The target, the addiction module toxin RelE from an unclassified Sphingomonas: MPGLIWTASALRDLADLDTYLIEQDAGSSAVRILDSVSAAAGRLCEYPGIGRSLGENVRVWRVFGTPYVLLYTIEQEEVAIVRVLHERRNWRDDGFSRA

The starting design, a 90-residue minibinder: MKKILEISKMSEENVRKLEEELEELAKDKSKSKEELIEELIKIVKKYASDGSDKIIFSLNDDGEIVARSGFFEGKIILYLFRFLKSLEKQ

Structure prediction before any mutation:
């Protein structure tokens, strides 16, 4: 079974997310969001290719039932979570371009 | 990459107890970083089950904390990351 790596930036994103949610809502939403993040991570471990490719080996997977996404790579048969971002954040370099 | 800590699965009740003990341990300014890590390991062993699936915290080549997980529990990852990060400020 492929393993899952939480990079330093992903761990910082988790800590920042928890702090933000506690400041907004006494912490109960933070627990629910963390449970959802855990389920999404487990899904990626089972099906590493399930997320949409953004190019440059980066993929994105939505954390179901939350406004958060996981940015990840697949390296040496392991999933590496690079970021945990709010969907309204511009997680692409320049946002949507006209094409 | 240098291993810091391994954590096996815990019940929800034990995750709550872990959080409480880590909060108290983080307030103890009488301990060195090494002593705090030793106490952390004791607390984790007290609450963790005997299992092969682990979360492993390590330092990468840049000295940053990373985790590899064989099971997925966001609260465990978060609580331990925050504790380990707090030691960097000491």
């Amino acid at each position: 079974m492929p393993g899952l790596i939480w990079t330093a930036s992903a761990l910082r994103d988790l800590a920042d997310l928890d702090t933000y949610l506690i400041e907004q809502d006494a912490g109960s939403s933070a627990v629910r969001i963390l449970d959802s993040v855990s389920a999404a991570a487990g899904r990626l471990c089972e099906y590493p290719g399930i997320g949409r490719s953004l190019g440059e080996n980066v993929r994105v997977w939505r954390v179901f039932g939350t406004p958060y996404v996981l940015l990840y790579t697949i390296e040496q048969e392991e999933v590496a979570i690079v970021r945990v971002l709010h969907e309204r954040r511009n997680w692409r370099d320049d946002g949507f371009s006209r094409a | 990459m240098k291993k810091i800590l391994e954590i096996s699965k815990m019940s929800e009740e034990n995750v709550r107890k872990l959080e409480e003990e880590l909060e108290e341990l983080a307030k103890d300014k009488s301990k060195s970083k090494e002593e705090l890590i030793e106490e952390l390991i004791k607390i984790v062993k007290k609450y963790a089950s005997d299992g092969s699936d682990k979360i492993i915290f390590s330092l990468n080549d840049d000295g940053e904390i990373v985790a590899r997980s064989g099971f997925f529990e966001g609260k465990i990852i978060l609580y331990l990351f925050r504790f380990l990060k707090s030691l960097e400020k000491q």

The site combined a target strand, L4 to W6, with the helices beside it. Binder strand 3 paired with that strand through backbone hydrogen bonds, binder helix 3 lay against target W6, L11, A15 and L34, and the intervening loop reached target S38 to C45. Target R12 and D18 each formed a salt bridge. All structures and effects on binding here are a computational model's presumably reasonable guesses, and none was measured.

R68M replaced an arginine on binder strand 3 that rested against target I5. Predicted affinity decreased relative to the starting design, which remained the template, the best design so far and the basis for the next mutation. The binder had shifted: M68 touched target W6 and L11 and took over the backbone bond to W6 from binder A67. The hydrophobic side chain probably drew the strand into a less favorable register.

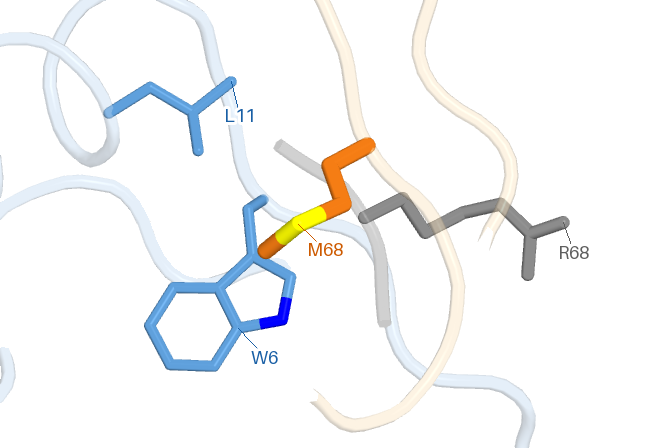
R68M near target W6 and L11, with the old binder laid onto the new pose, the old side chain gray, the new one orange and target residues blue. Dashes in these pictures mark polar contacts in a single prediction; only those that persist from model to model count as bonds in the text.

R82K altered the residue on binder helix 3 that formed the salt bridge with target D18. Modelled binding was higher, and this variant became the template. Lysine kept the bridge, so the contacts alone did not explain the gain.

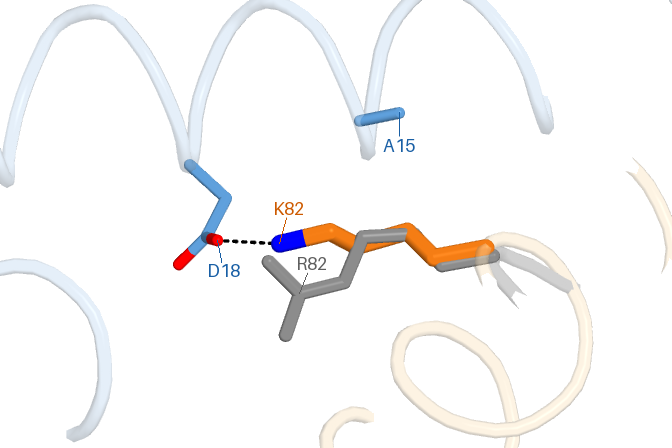
R82K beside target A15 and D18.

K82D then reversed the charge facing target D18. Following this mutation, the binder was expected to bind far less tightly. The salt bridge disappeared and the aspartate only grazed target A15. An attraction had presumably become a repulsion between two carboxylates.

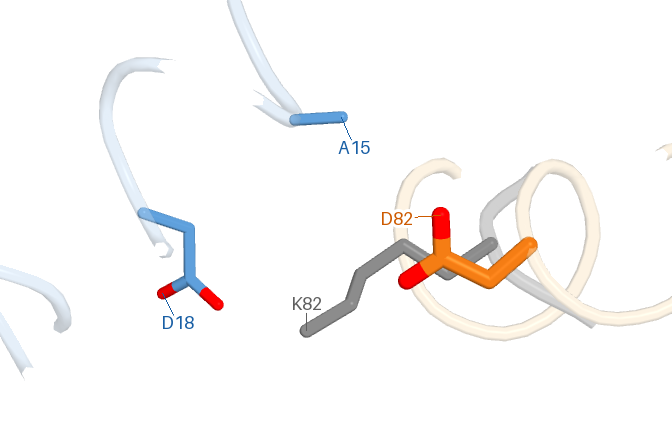
K82D with target A15 and D18.

F72W enlarged a binder loop residue that lay across target L4, S38, A41, G42 and C45. The computed hold on the target became much looser. Tryptophan retained only L4, and binder S69 lost its hydrogen bond to target W6. The indole was probably too large for the patch that phenylalanine had covered.

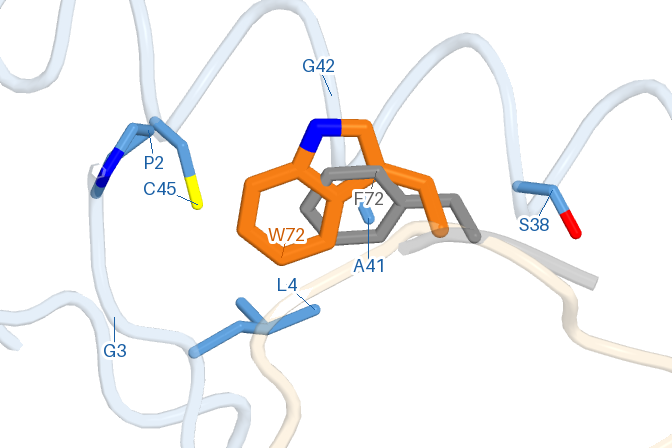
F72W among target L4, S38, A41, G42 and C45.

E64K swapped the charge of a strand 3 glutamate that touched target A8 and paired with target R12. The prediction marked it as affinity-reducing. Lysine still reached A8 but lost the salt bridge, and its positive charge may have been repelled by the arginine.

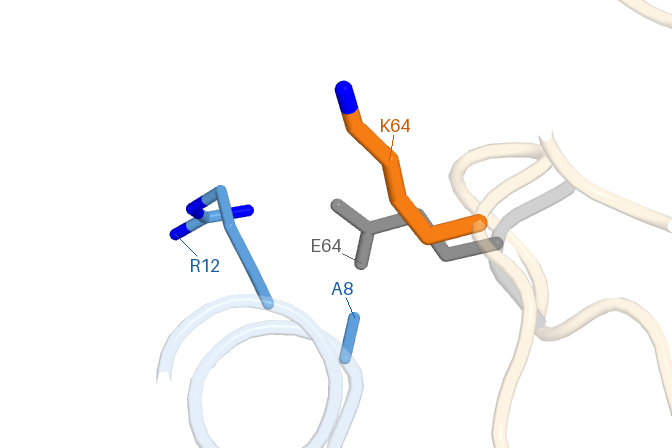
E64K beside target A8 and R12.

L78F put an aromatic ring where a leucine of binder helix 3 nestled among target L14, A15, D18 and L34. As a result, predicted affinity fell sharply. The ring had the same neighbors, but binder F72 left target A41 and touched M1, and the bond from binder S69 to target W6 was lost. This suggested that the extra bulk disturbed the fit farther along the interface.

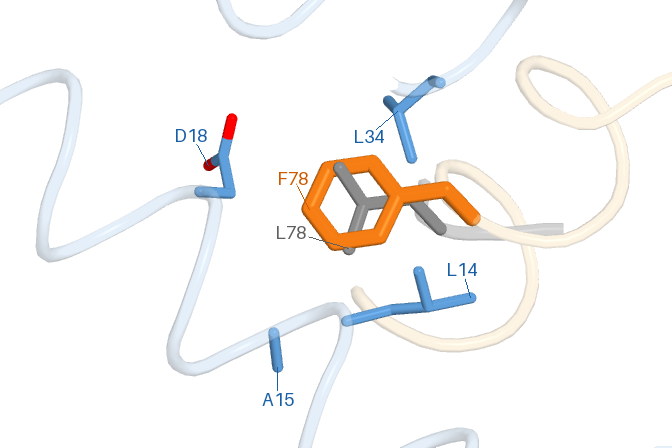
L78F among target L14, A15, D18 and L34.

R68Y removed the binder arginine that, in this template, lay against target I5 and formed a salt bridge with target E78. The variant's computed affinity dropped far below the template's. As with methionine, the binder shifted, and Y68 contacted target W6 and L11 and took over the backbone bond to W6. Binder E64 also lost target A8 and R12. Arginine may have helped set the strand's register by favoring the more exposed face.

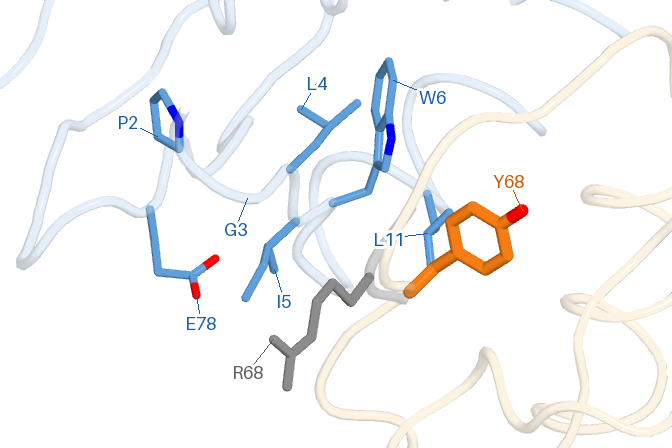
R68Y with target I5, W6, L11 and E78.

I65V trimmed one carbon from a strand 3 residue that only brushed target A8 and L11. Predicted binding was much lower. Valine made the same marginal contacts, which offered little explanation. Binder S69 lost its bond to target W6 and binder F72 left target A41, so the isoleucine may have been supporting the binder's own shape.

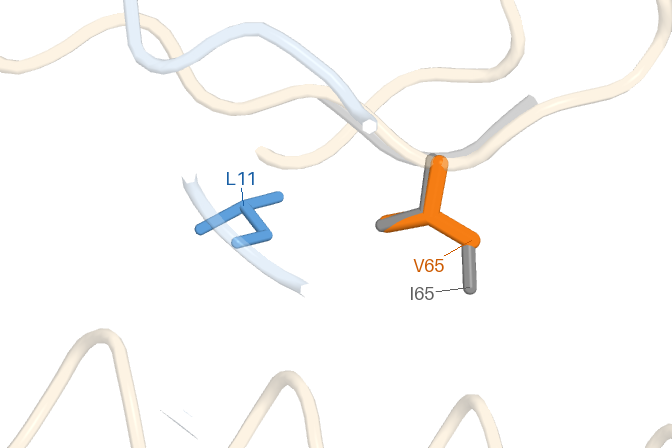
I65V near target L11.

E64Q neutralized the binder glutamate that contacted target A8 and R12. With this change, the binder was expected to bind about as tightly as the template, which was retained. Glutamine kept A8 without the salt bridge. The bridge therefore seemed dispensable, and the earlier penalty for lysine more likely came from adding a positive charge.

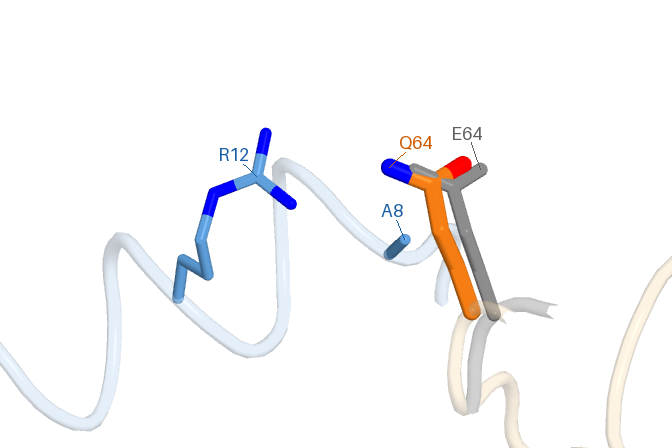
E64Q beside target A8 and R12.

A67Y placed a large ring at the binder alanine that both touched target W6 and paired with its backbone. The modelled hold was far looser, and no reliable binding arrangement emerged. There was probably no room for tyrosine where the two strands met so closely.

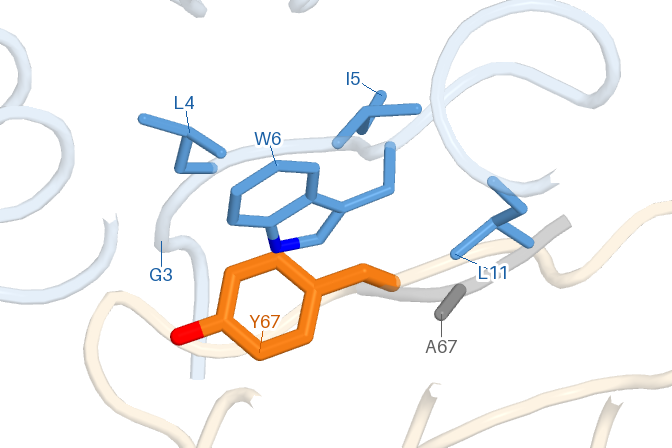
A67Y laid onto the earlier design's pose, with target L4, I5, W6 and L11.

L78W introduced the largest aromatic side chain at the binder leucine seated among target L14, A15, D18 and L34. It was predicted to be strongly affinity-reducing. Like phenylalanine, tryptophan kept those neighbors while binder S69 and F72 lost contacts with target W6 and A41, respectively. Both results pointed to a pocket better sized for leucine.

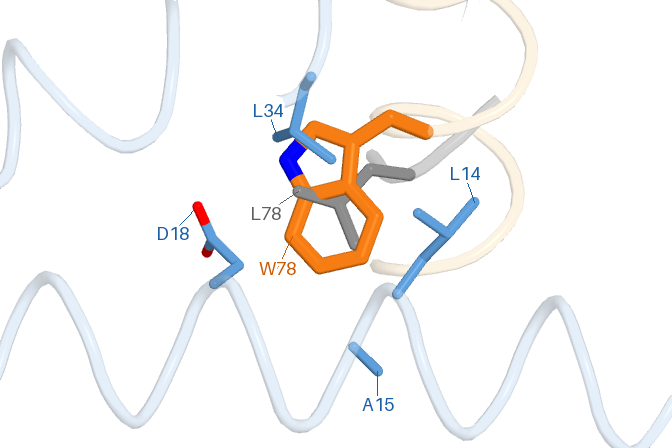
L78W among target L14, A15, D18 and L34.

F72S exchanged the binder loop's ring, spread from target L4 to C45, for a small polar group. Computed affinity held, and the template was unchanged. Serine touched target S38 and hydrogen-bonded to its backbone, perhaps offsetting the lost hydrophobic surface. The bond from binder S69 to target W6 vanished here too, so its loss alone was unlikely to explain the earlier large declines.

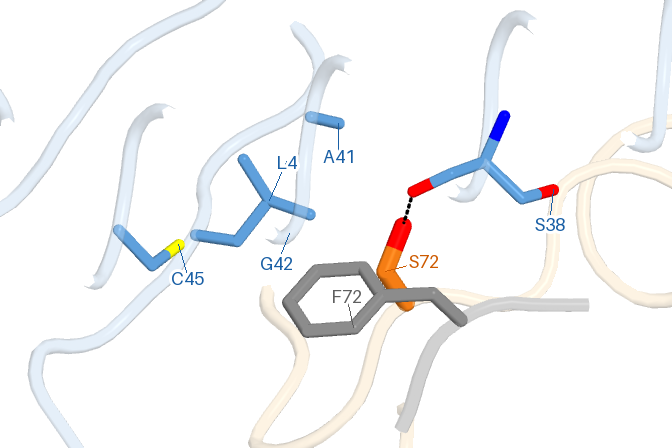
F72S with target L4, S38, A41, G42 and C45.

F72P substituted proline for the same binder phenylalanine, with its contacts to target L4, S38, A41, G42 and C45. Predicted affinity roughly matched the template's, and the mutation was not carried forward. Proline touched only A41 and G42. Binder S69 again lost its bond to target W6, but binder E73 no longer sat near the like-charged target D35, a possible compensation. The loop apparently did not need an aromatic residue.

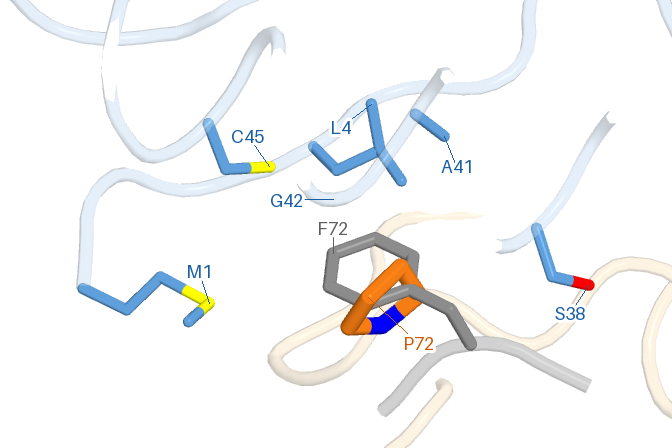
F72P with target L4, S38, A41, G42 and C45.

G74V added a side chain to a helix 3 glycine whose only contact was a backbone hydrogen bond to target S38. Modelled binding was higher, and this variant, still carrying K82, became the template. Valine preserved the bond and reached target W6, L14, V37 and S38, while the backbone of binder F72 gained a hydrogen bond to S38. It most likely filled a hydrophobic hollow that glycine had left empty.

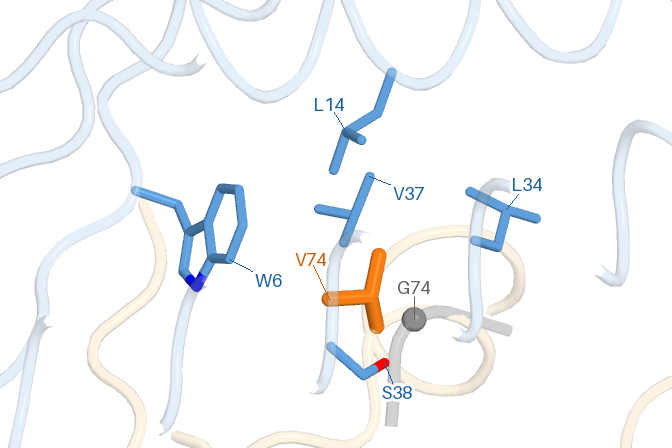
G74V among target W6, L14, L34, V37 and S38.

F81Y added a hydroxyl to the helix 3 ring lying against target L11, R12 and A15. The resulting binder was expected to bind about as tightly as the template, so phenylalanine stayed. Tyrosine kept the same partners, while binder S69 gained a bond to the backbone of target L4 and binder F72 left target A41. The ring seemed to do the work, with the hydroxyl merely tolerated.

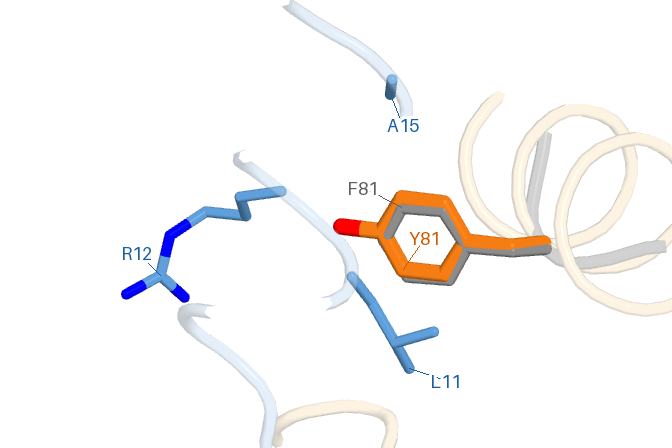
F81Y against target L11, R12 and A15.

I77K put a charge at the helix 3 isoleucine that leaned on target W6. The computed grip became much looser, and the binder could not be placed with confidence. Burying lysine's amino group in this hydrophobic region was presumably too costly.

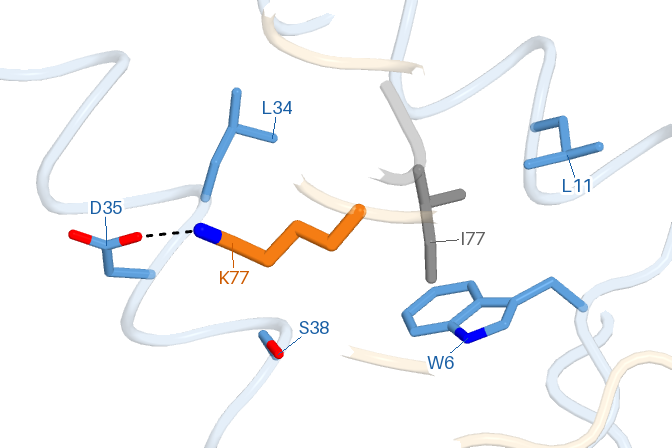
I77K with target W6, L11, L34, D35 and S38.

V66T replaced a methyl group with a hydroxyl on the strand 3 valine touching target T7 and A8. It was predicted to be affinity-neutral and was not adopted. Threonine kept both contacts, suggesting that the shared branched shape, which suits a strand, mattered more than polarity.

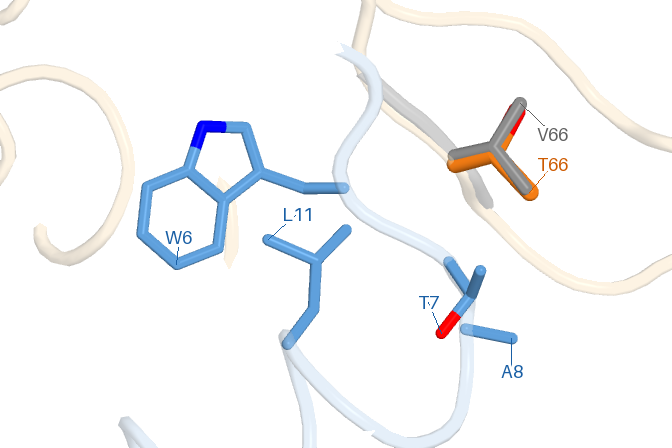
V66T beside target W6, T7, A8 and L11.

F72I changed the binder phenylalanine that now contacted target L4, A41, G42 and C45 and bonded through its backbone to S38. As a result, predicted affinity increased, and the variant became the template. Isoleucine settled against target L4, S38 and C45. A compact hydrophobic side chain may have fitted more comfortably while burying more surface than serine or proline, although it was tried only with binder V74 present.

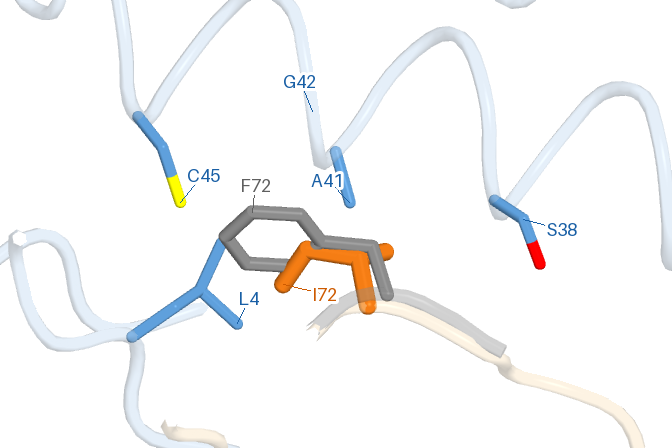
F72I among target L4, S38, A41, G42 and C45.

The best design carried R82K, G74V and F72I. Its interface was modelled with confidence, and it was predicted to bind far better than the starting design.

Its sequence: MKKILEISKMSEENVRKLEEELEELAKDKSKSKEELIEELIKIVKKYASDGSDKIIFSLNDDGEIVARSGFIEVKIILYLFKFLKSLEKQ

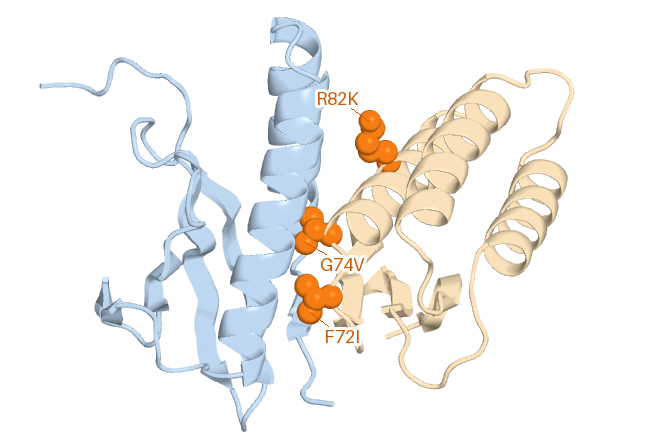
The final complex, with the target pale blue, the binder pale orange and the side chains that differ from the start as orange spheres.

Overall, the predictions favored a binder that paired with target L4 to W6 in the original register and surrounded W6 with modestly sized hydrophobic groups. On binder strand 3, that meant isoleucine at 65, valine or threonine at 66, a small alanine at 67 and arginine at 68. The loop did best with isoleucine at 72, though it tolerated serine and proline. On helix 3, the predictions favored valine at 74, isoleucine at 77, leucine at 78 and phenylalanine or tyrosine at 81. They also preferred a positive charge at binder 82 opposite target D18, lysine over arginine, and glutamate or glutamine at binder 64 opposite target R12. The binder changes they disfavored were aromatic bulk at 67 or 78, tryptophan at 72, a shorter side chain at 65, methionine or tyrosine at 68, a charge at 77, and like charges facing target R12 or D18.